User: The target is a DsrE family protein from a Candidatus Manganitrophaceae bacterium: MKIGILMSTGPEHQNGHTVFALTEAFLATSHEVHLFLMDDGIFHIVKKNKIGIVAKLEKLLSKQMCVSICTQSAEKRGISESETLSGVQWLSQHTLARIVADSDRFLSFGT

The starting binder is a 94-residue minibinder: SNEHKKEFKQILKKILDHFPEDSDPYIILKKVFDELIKQLDAGMGSLSNFINIVRQVLDFLREDGKETGELSQEDLDFLKSMDNALIKLKEKVN

Backbone model:
Amino acid sequence: MKIGILMSTGPEHQNGHTVFALTEAFLATSHEVHLFLMDDGIFHIVKKNKIGIVAKLEKLLSKQMCVSICTQSAEKRGISESETLSGVQWLSQHTLARIVADSDRFLSFGT
Amino acid sequence: SNEHKKEFKQILKKILDHFPEDSDPYIILKKVFDELIKQLDAGMGSLSNFINIVRQVLDFLREDGKETGELSQEDLDFLKSMDNALIKLKEKVN
């Protein structure tokens, strides 16, 4: 089963811990996960942000998990590609609609 | 309130106790519930948001169980009853 997850809250929000726990459980039960980060959610993949899920995501990215971010959200926040985890796709907001359409199930984690 | 947090934990326990420990629903629920209880005990986040998260996970399990045929109608009815209990709890929290 292909599962899409939107997270729009930053590392300071409880959602990051919950999304990581869900992702681990979905991968352990043979699901594929596509995590899409927008708004403050992009800070989860900033290399220097120690309270995000960056290091945990790096261990998962080479498997049944894909991570992407909204380019517009990163540009508005002055975040360059060199500051982020490698292997993350930079995508437009149109891609969110495609992720939803291609997912068997979709979960959203916002404010 | 501490009363609503206790009620939330009781609902989570009832959900977990329903499923065999080696089942996919149990594996998913246990991982998520352990994390939510940890956050709740640390005073992090809001109970309303925790309820919304659990409701999304229950909805996922119901849809996956229907599509795969791995959940009985009794399992689906149980999950719906737990979702209803969470709706009622959320109304008290607001």

Where do they meet?

Advisor: Binder helices 2 and 3 cover a helical face of the target, from Gln14 to Thr29, along with its strand residues Ile3 and Leu107 to Phe109 and loop residues Met1, His31 and Arg105. All structures and effects on binding here are computed, not measured.

User: Is this binder improved by Lys31Leu with Glu35Phe?

Advisor: It appears not; predicted binding worsens. In helix 2, Lys31 forms a salt bridge with target Glu24, while Glu35 lies against target His17 and Ala21. The hydrophobic replacements leave no reliable docking, and either could be responsible.

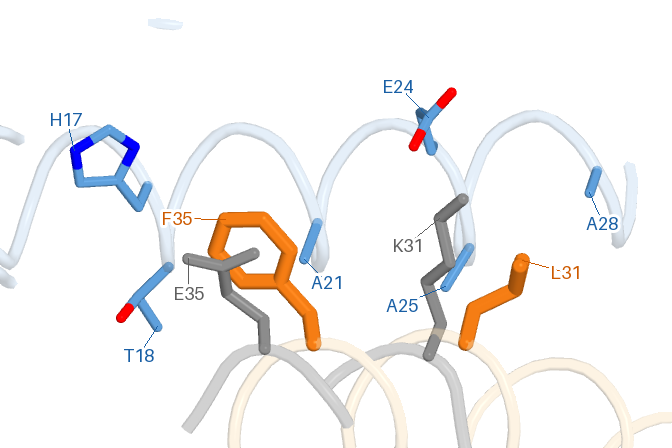
Lys31Leu and Glu35Phe near target His17, Ala21 and Glu24, with old side chains gray, new ones orange and target residues blue. Each close-up shows one of several predicted models, with close polar atoms joined by dashes; the text counts only contacts that most of the models share.

User: How do Asp24Leu and Asp64Asn rate?

Advisor: Harmful, most likely. Asp24 in helix 2 touches target Thr29, and Asp64 in helix 3 touches target Met1. With both charges removed, the binder's placement becomes uncertain.

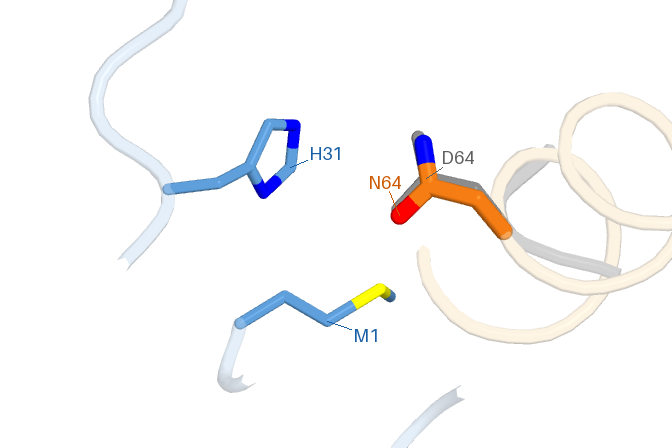
Asp64Asn beside target Met1 and His31.

User: Are Met44Glu, Asn49Arg and Ile53Leu likely to strengthen binding?

Advisor: No, they probably weaken it. Loop residue Met44 grazes target Gln14; in helix 3, Asn49 hydrogen-bonds to target Asn15 and Ile53 rests on target Thr18 and Phe109. No convincing complex emerges, so the cause is unclear.

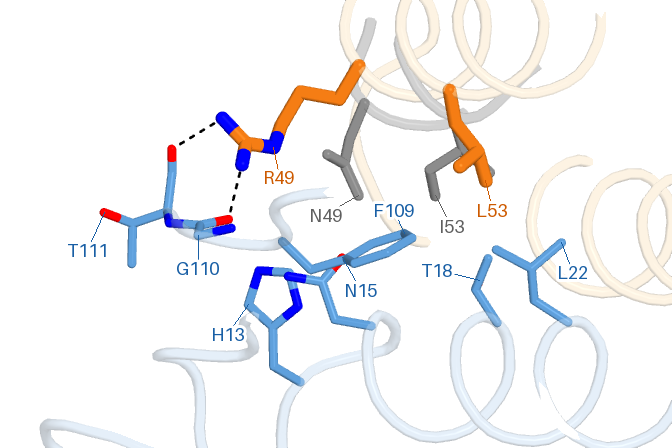
Asn49Arg and Ile53Leu near target Asn15, Thr18 and Phe109.

User: Does the Asp24Leu, Asp59Tyr candidate show enhanced affinity over the current lead?

Advisor: No, predicted affinity is diminished, and docking is again uncertain. Asp59 in helix 3 has no lasting contact to lose. Both candidates with Leu24 fare worse, which suggests leucine is a poor fit beside target Thr29.

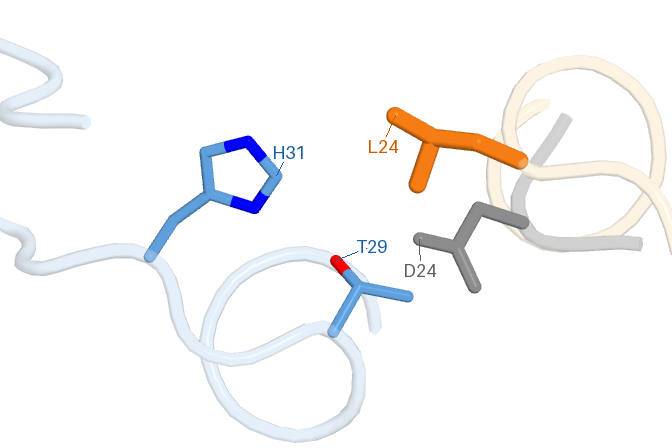
Asp24Leu beside target Thr29 and His31.

User: Do Lys31Glu and Glu35Tyr improve the binder?

Advisor: Apparently not; modelled binding worsens, with no dependable placement. Glu31 could repel target Glu24, and tyrosine may be too bulky against target His17 and Ala21.

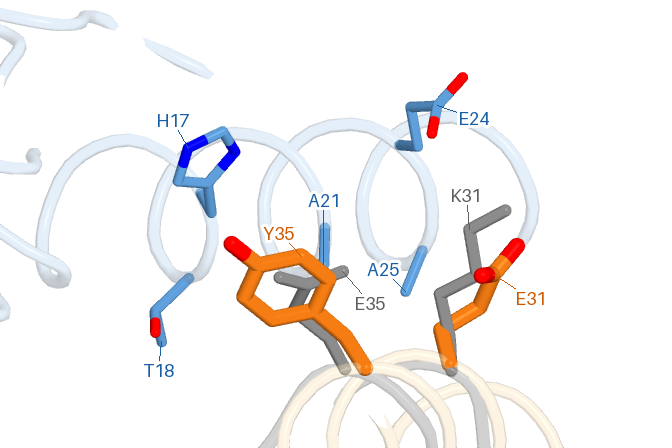
Lys31Glu and Glu35Tyr near target His17, Ala21 and Glu24.

User: How would you rate Asp64Glu with Glu67Asp?

Advisor: Strongly beneficial, most likely. In helix 3, the longer Glu64 keeps target Met1 and adds a hydrogen bond to target His31. Position 67, previously just brushing Met1, forms a salt bridge with target Arg105. These polar links plausibly anchor the helix, and the candidate becomes the current lead.

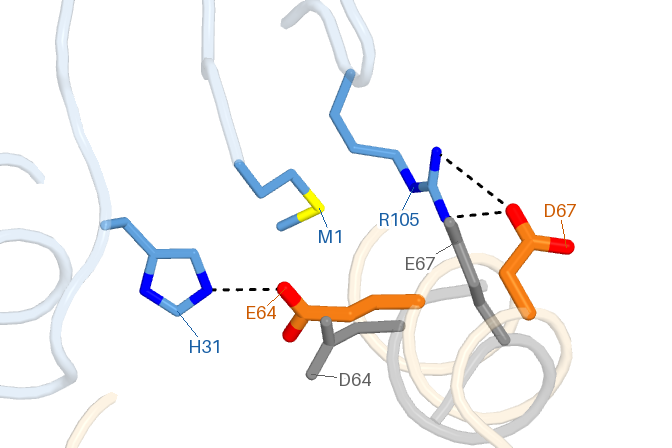
Asp64Glu and Glu67Asp near target Met1, His31 and Arg105.

User: Are Ile28Thr and Val32Phe likely to tighten binding?

Advisor: No, they probably weaken it greatly. In helix 2, Ile28 covers target Ala25 and Phe26, and Val32 meets target Leu22. The candidate has no trustworthy docking; threonine may be too polar for this hydrophobic patch, or phenylalanine too large.

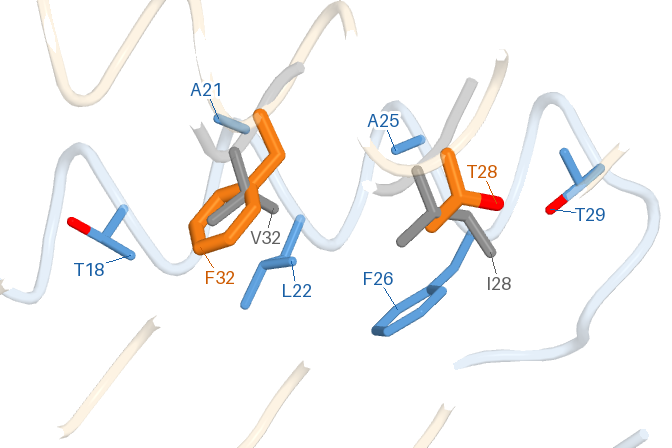
Ile28Thr and Val32Phe near target Leu22, Ala25 and Phe26.

User: Is affinity enhanced by Asp24Ser with Glu64Asp?

Advisor: No, it is predicted to fall sharply. Ser24 hardly reaches target Thr29, and Asp64 keeps target Met1 but loses the hydrogen bond to target His31. Either loss could matter.

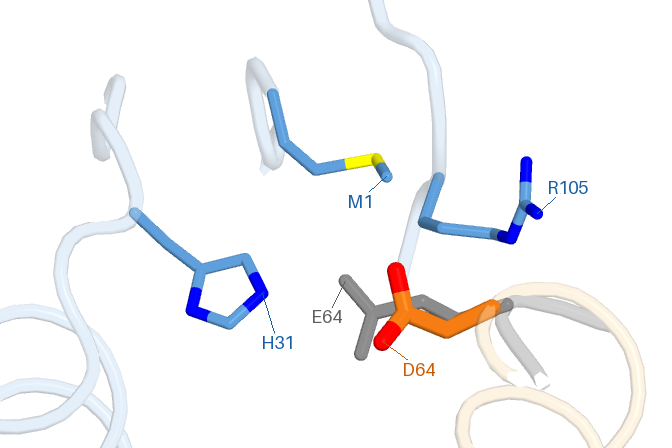
Glu64Asp near target Met1, His31 and Arg105.

User: Is the binder improved by Gln39Asn, Phe60Met and Asp67Gln?

Advisor: It appears not; predicted binding is much worse. In helix 2, the shorter Asn39 loses the hydrogen bond to target Thr18. In helix 3, Met60 keeps target Phe26 but loses target Ile3, and neutral Gln67 trades the salt bridge with target Arg105 for a hydrogen bond.

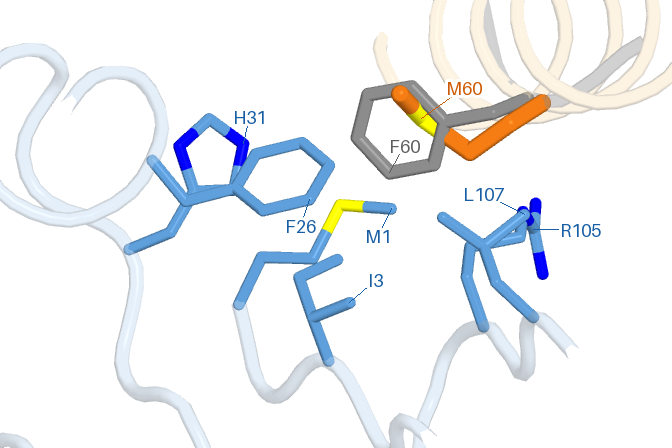
Phe60Met among target Ile3, Phe26 and Arg105.

User: How do Val32Gly and Asp67Glu rate?

Advisor: Beneficial, most likely, and this becomes the current lead. Glu67 retains the salt bridge with target Arg105. Gly32 scarcely touches target Leu22, but binder Val57 now does, and Gln39 gains a hydrogen bond to target Gln14's backbone. Removing valine may let the helices settle differently.

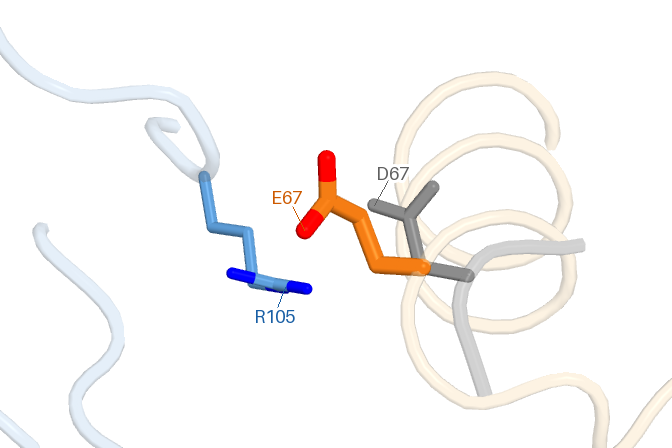
Asp67Glu beside target Arg105.

User: Are Glu35Asn and Ile53Phe likely to strengthen binding?

Advisor: No, they probably weaken it severely, leaving no credible complex. Asn35 may fall short of target His17 and Ala21, while an aromatic ring may crowd target Phe109 where Ile53 fits.

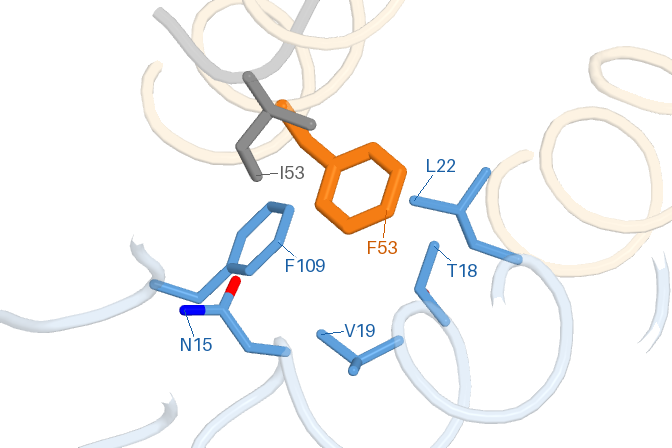
Ile53Phe near target Thr18, Leu22 and Phe109.

User: Does Glu35Asp with Gln39Leu enhance affinity?

Advisor: No, computed affinity drops steeply and docking is uncertain. Leucine's side chain cannot replace Gln39's hydrogen bonding at target Gln14 and Thr18, and Asp35 keeps the charge but has less reach.

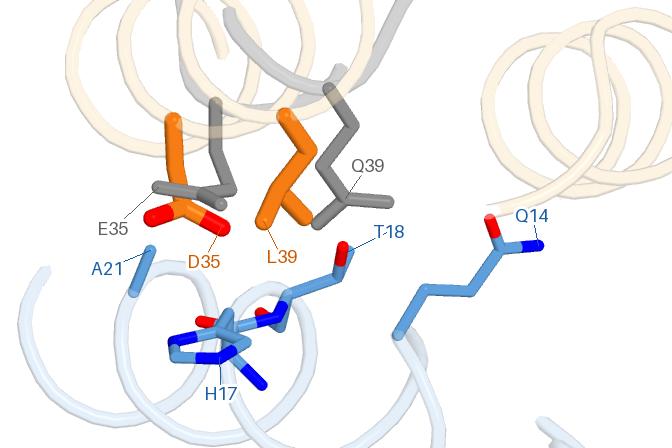
Glu35Asp and Gln39Leu near target Gln14, His17, Thr18 and Ala21.

User: Do Gly32Val and Phe50Lys improve the binder?

Advisor: It appears not; predicted binding is about the same. Val32 regains target Leu22 as Val57 loses it. Position 50, in helix 3, makes no persistent contact with either side chain.

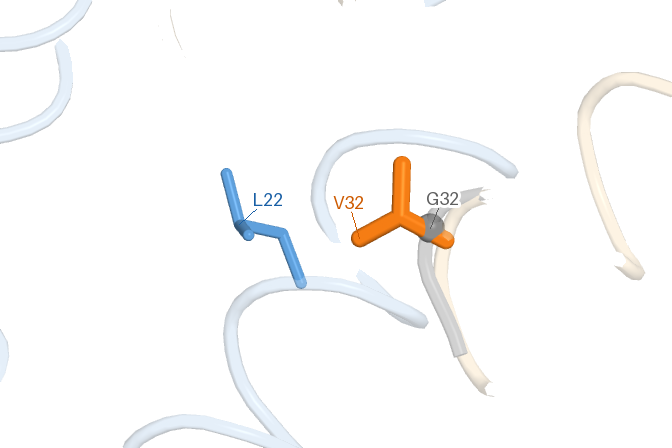
Gly32Val beside target Leu22.

User: How would you rate Lys6Glu with Gly32Val?

Advisor: Harmful, most likely. Val32 again takes target Leu22 from Val57, and this time Gln39 loses its bond to target Gln14's backbone. Position 6 in helix 1 has no steady contact. Since the previous candidate tolerates Val32, valine alone may not explain the decline.

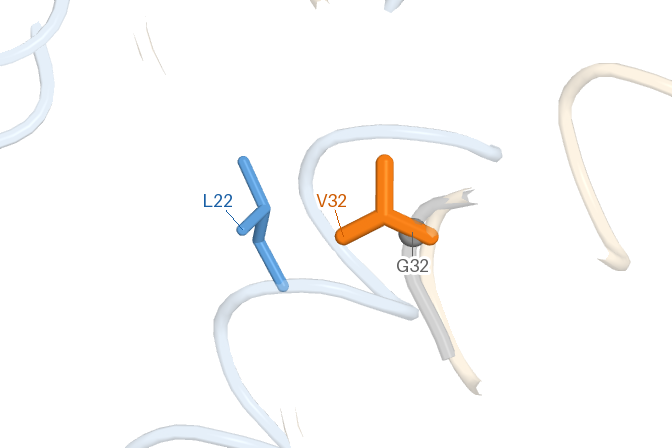
Gly32Val next to target Leu22.

User: Are Leu29Ala, Phe50Lys and Glu64Asp likely to strengthen binding?

Advisor: Yes, likely, making this the current lead. Asp64 gives up target Met1, keeps the hydrogen bond to target His31 and adds a salt bridge with target Arg105. Neither Ala29 in helix 2 nor Lys50 steadily touches the target. Glu64Asp also appears in a much poorer candidate, so its value may depend on the accompanying substitutions.

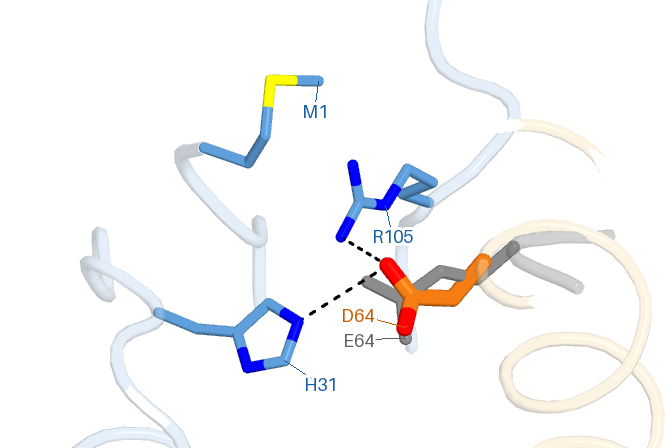
Glu64Asp among target Met1, His31 and Arg105.

User: Do Lys31Gly, Lys38Ser and Val57Ile enhance affinity?

Advisor: No, predicted affinity is comparable. Gly31 loses the salt bridge with target Glu24, suggesting that it is dispensable here. Position 38 in helix 2 makes no steady contact, and Ile57 in helix 3 keeps target Leu22.

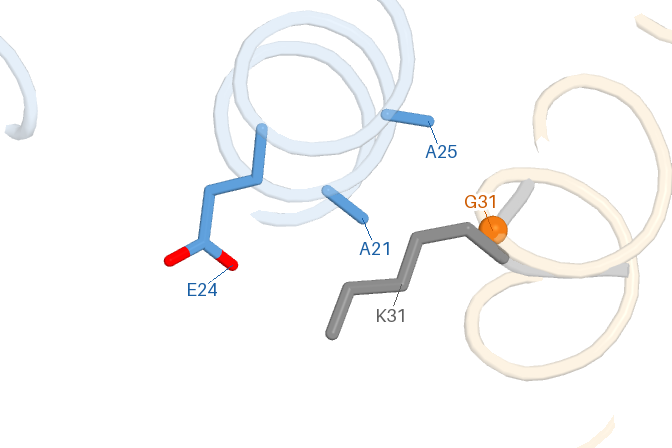
Lys31Gly near target Ala21, Glu24 and Ala25.

User: Is the binder improved by Met44Phe with Val57Ile?

Advisor: It appears not; modelled binding hardly changes. Phe44 lies against target Gln14 as methionine does, and Ile57 again meets target Leu22, so both look like equivalent hydrophobic swaps.

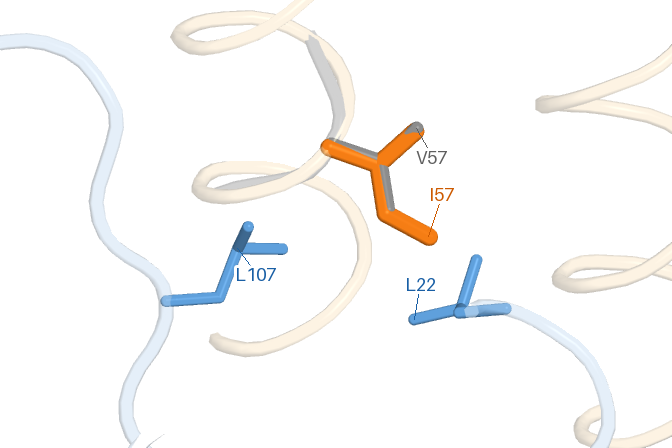
Val57Ile near target Leu22 and Leu107.

User: How do Ile27Asp, Gln39Ser and Gly45Phe rate?

Advisor: Very harmful, most likely. Asp27 in helix 2 loses isoleucine's contact with target Thr29, and Ser39 loses the hydrogen bonds to target Gln14 and Thr18. Binder Asp64 also lets go of target His31 and Arg105. Loop residue Phe45 gains packing against target His13 and Gln14, apparently too little to compensate.

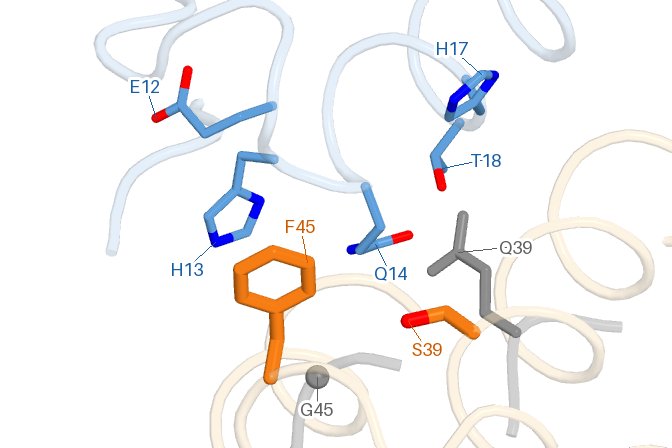
Gln39Ser and Gly45Phe near target His13, Gln14 and Thr18.

User: Which design is best overall?

Advisor: The lead from Leu29Ala, Phe50Lys and Glu64Asp: SNEHKKEFKQILKKILDHFPEDSDPYIIAKKGFDELIKQLDAGMGSLSNKINIVRQVLDFLREDGKETGELSQEDLDFLKSMDNALIKLKEKVN

It has a confidently modelled interface and is predicted to bind far better than the start. Positions 64 and 67 are back to their original residues, so only Leu29Ala, Val32Gly and Phe50Lys remain. None makes a steady target contact, so their effect is presumably indirect.

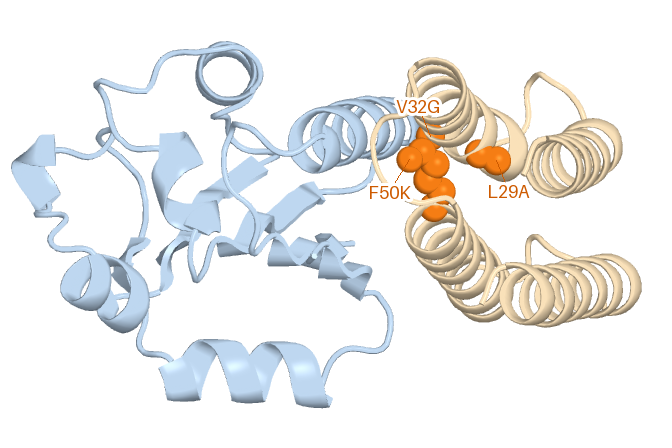
The final complex, with the target pale blue, the binder pale orange and side chains differing from the start as orange spheres.

User: What does this target want from a binder?

Advisor: The predictions favor a hydrophobic center: binder Ile27 and Ile28 over target Ala25, Phe26 and Thr29, Ile53 on target Phe109, valine or isoleucine at 57 on target Leu22, and Phe60 against target Ile3 and Phe26.

Around it, they favor acidic residues at 64 and 67 facing target His31 and Arg105, and Gln39 hydrogen-bonding to target Gln14 and Thr18. Binder Gln56 also bonds to target Ser108's backbone, though it is never varied.

They disfavor bulk at 32, shrinking or adding polarity to the hydrophobic center, and replacing Asp24, Glu35, Gln39 or Ile53. Because every candidate combines substitutions, each preference for a single position remains an inference.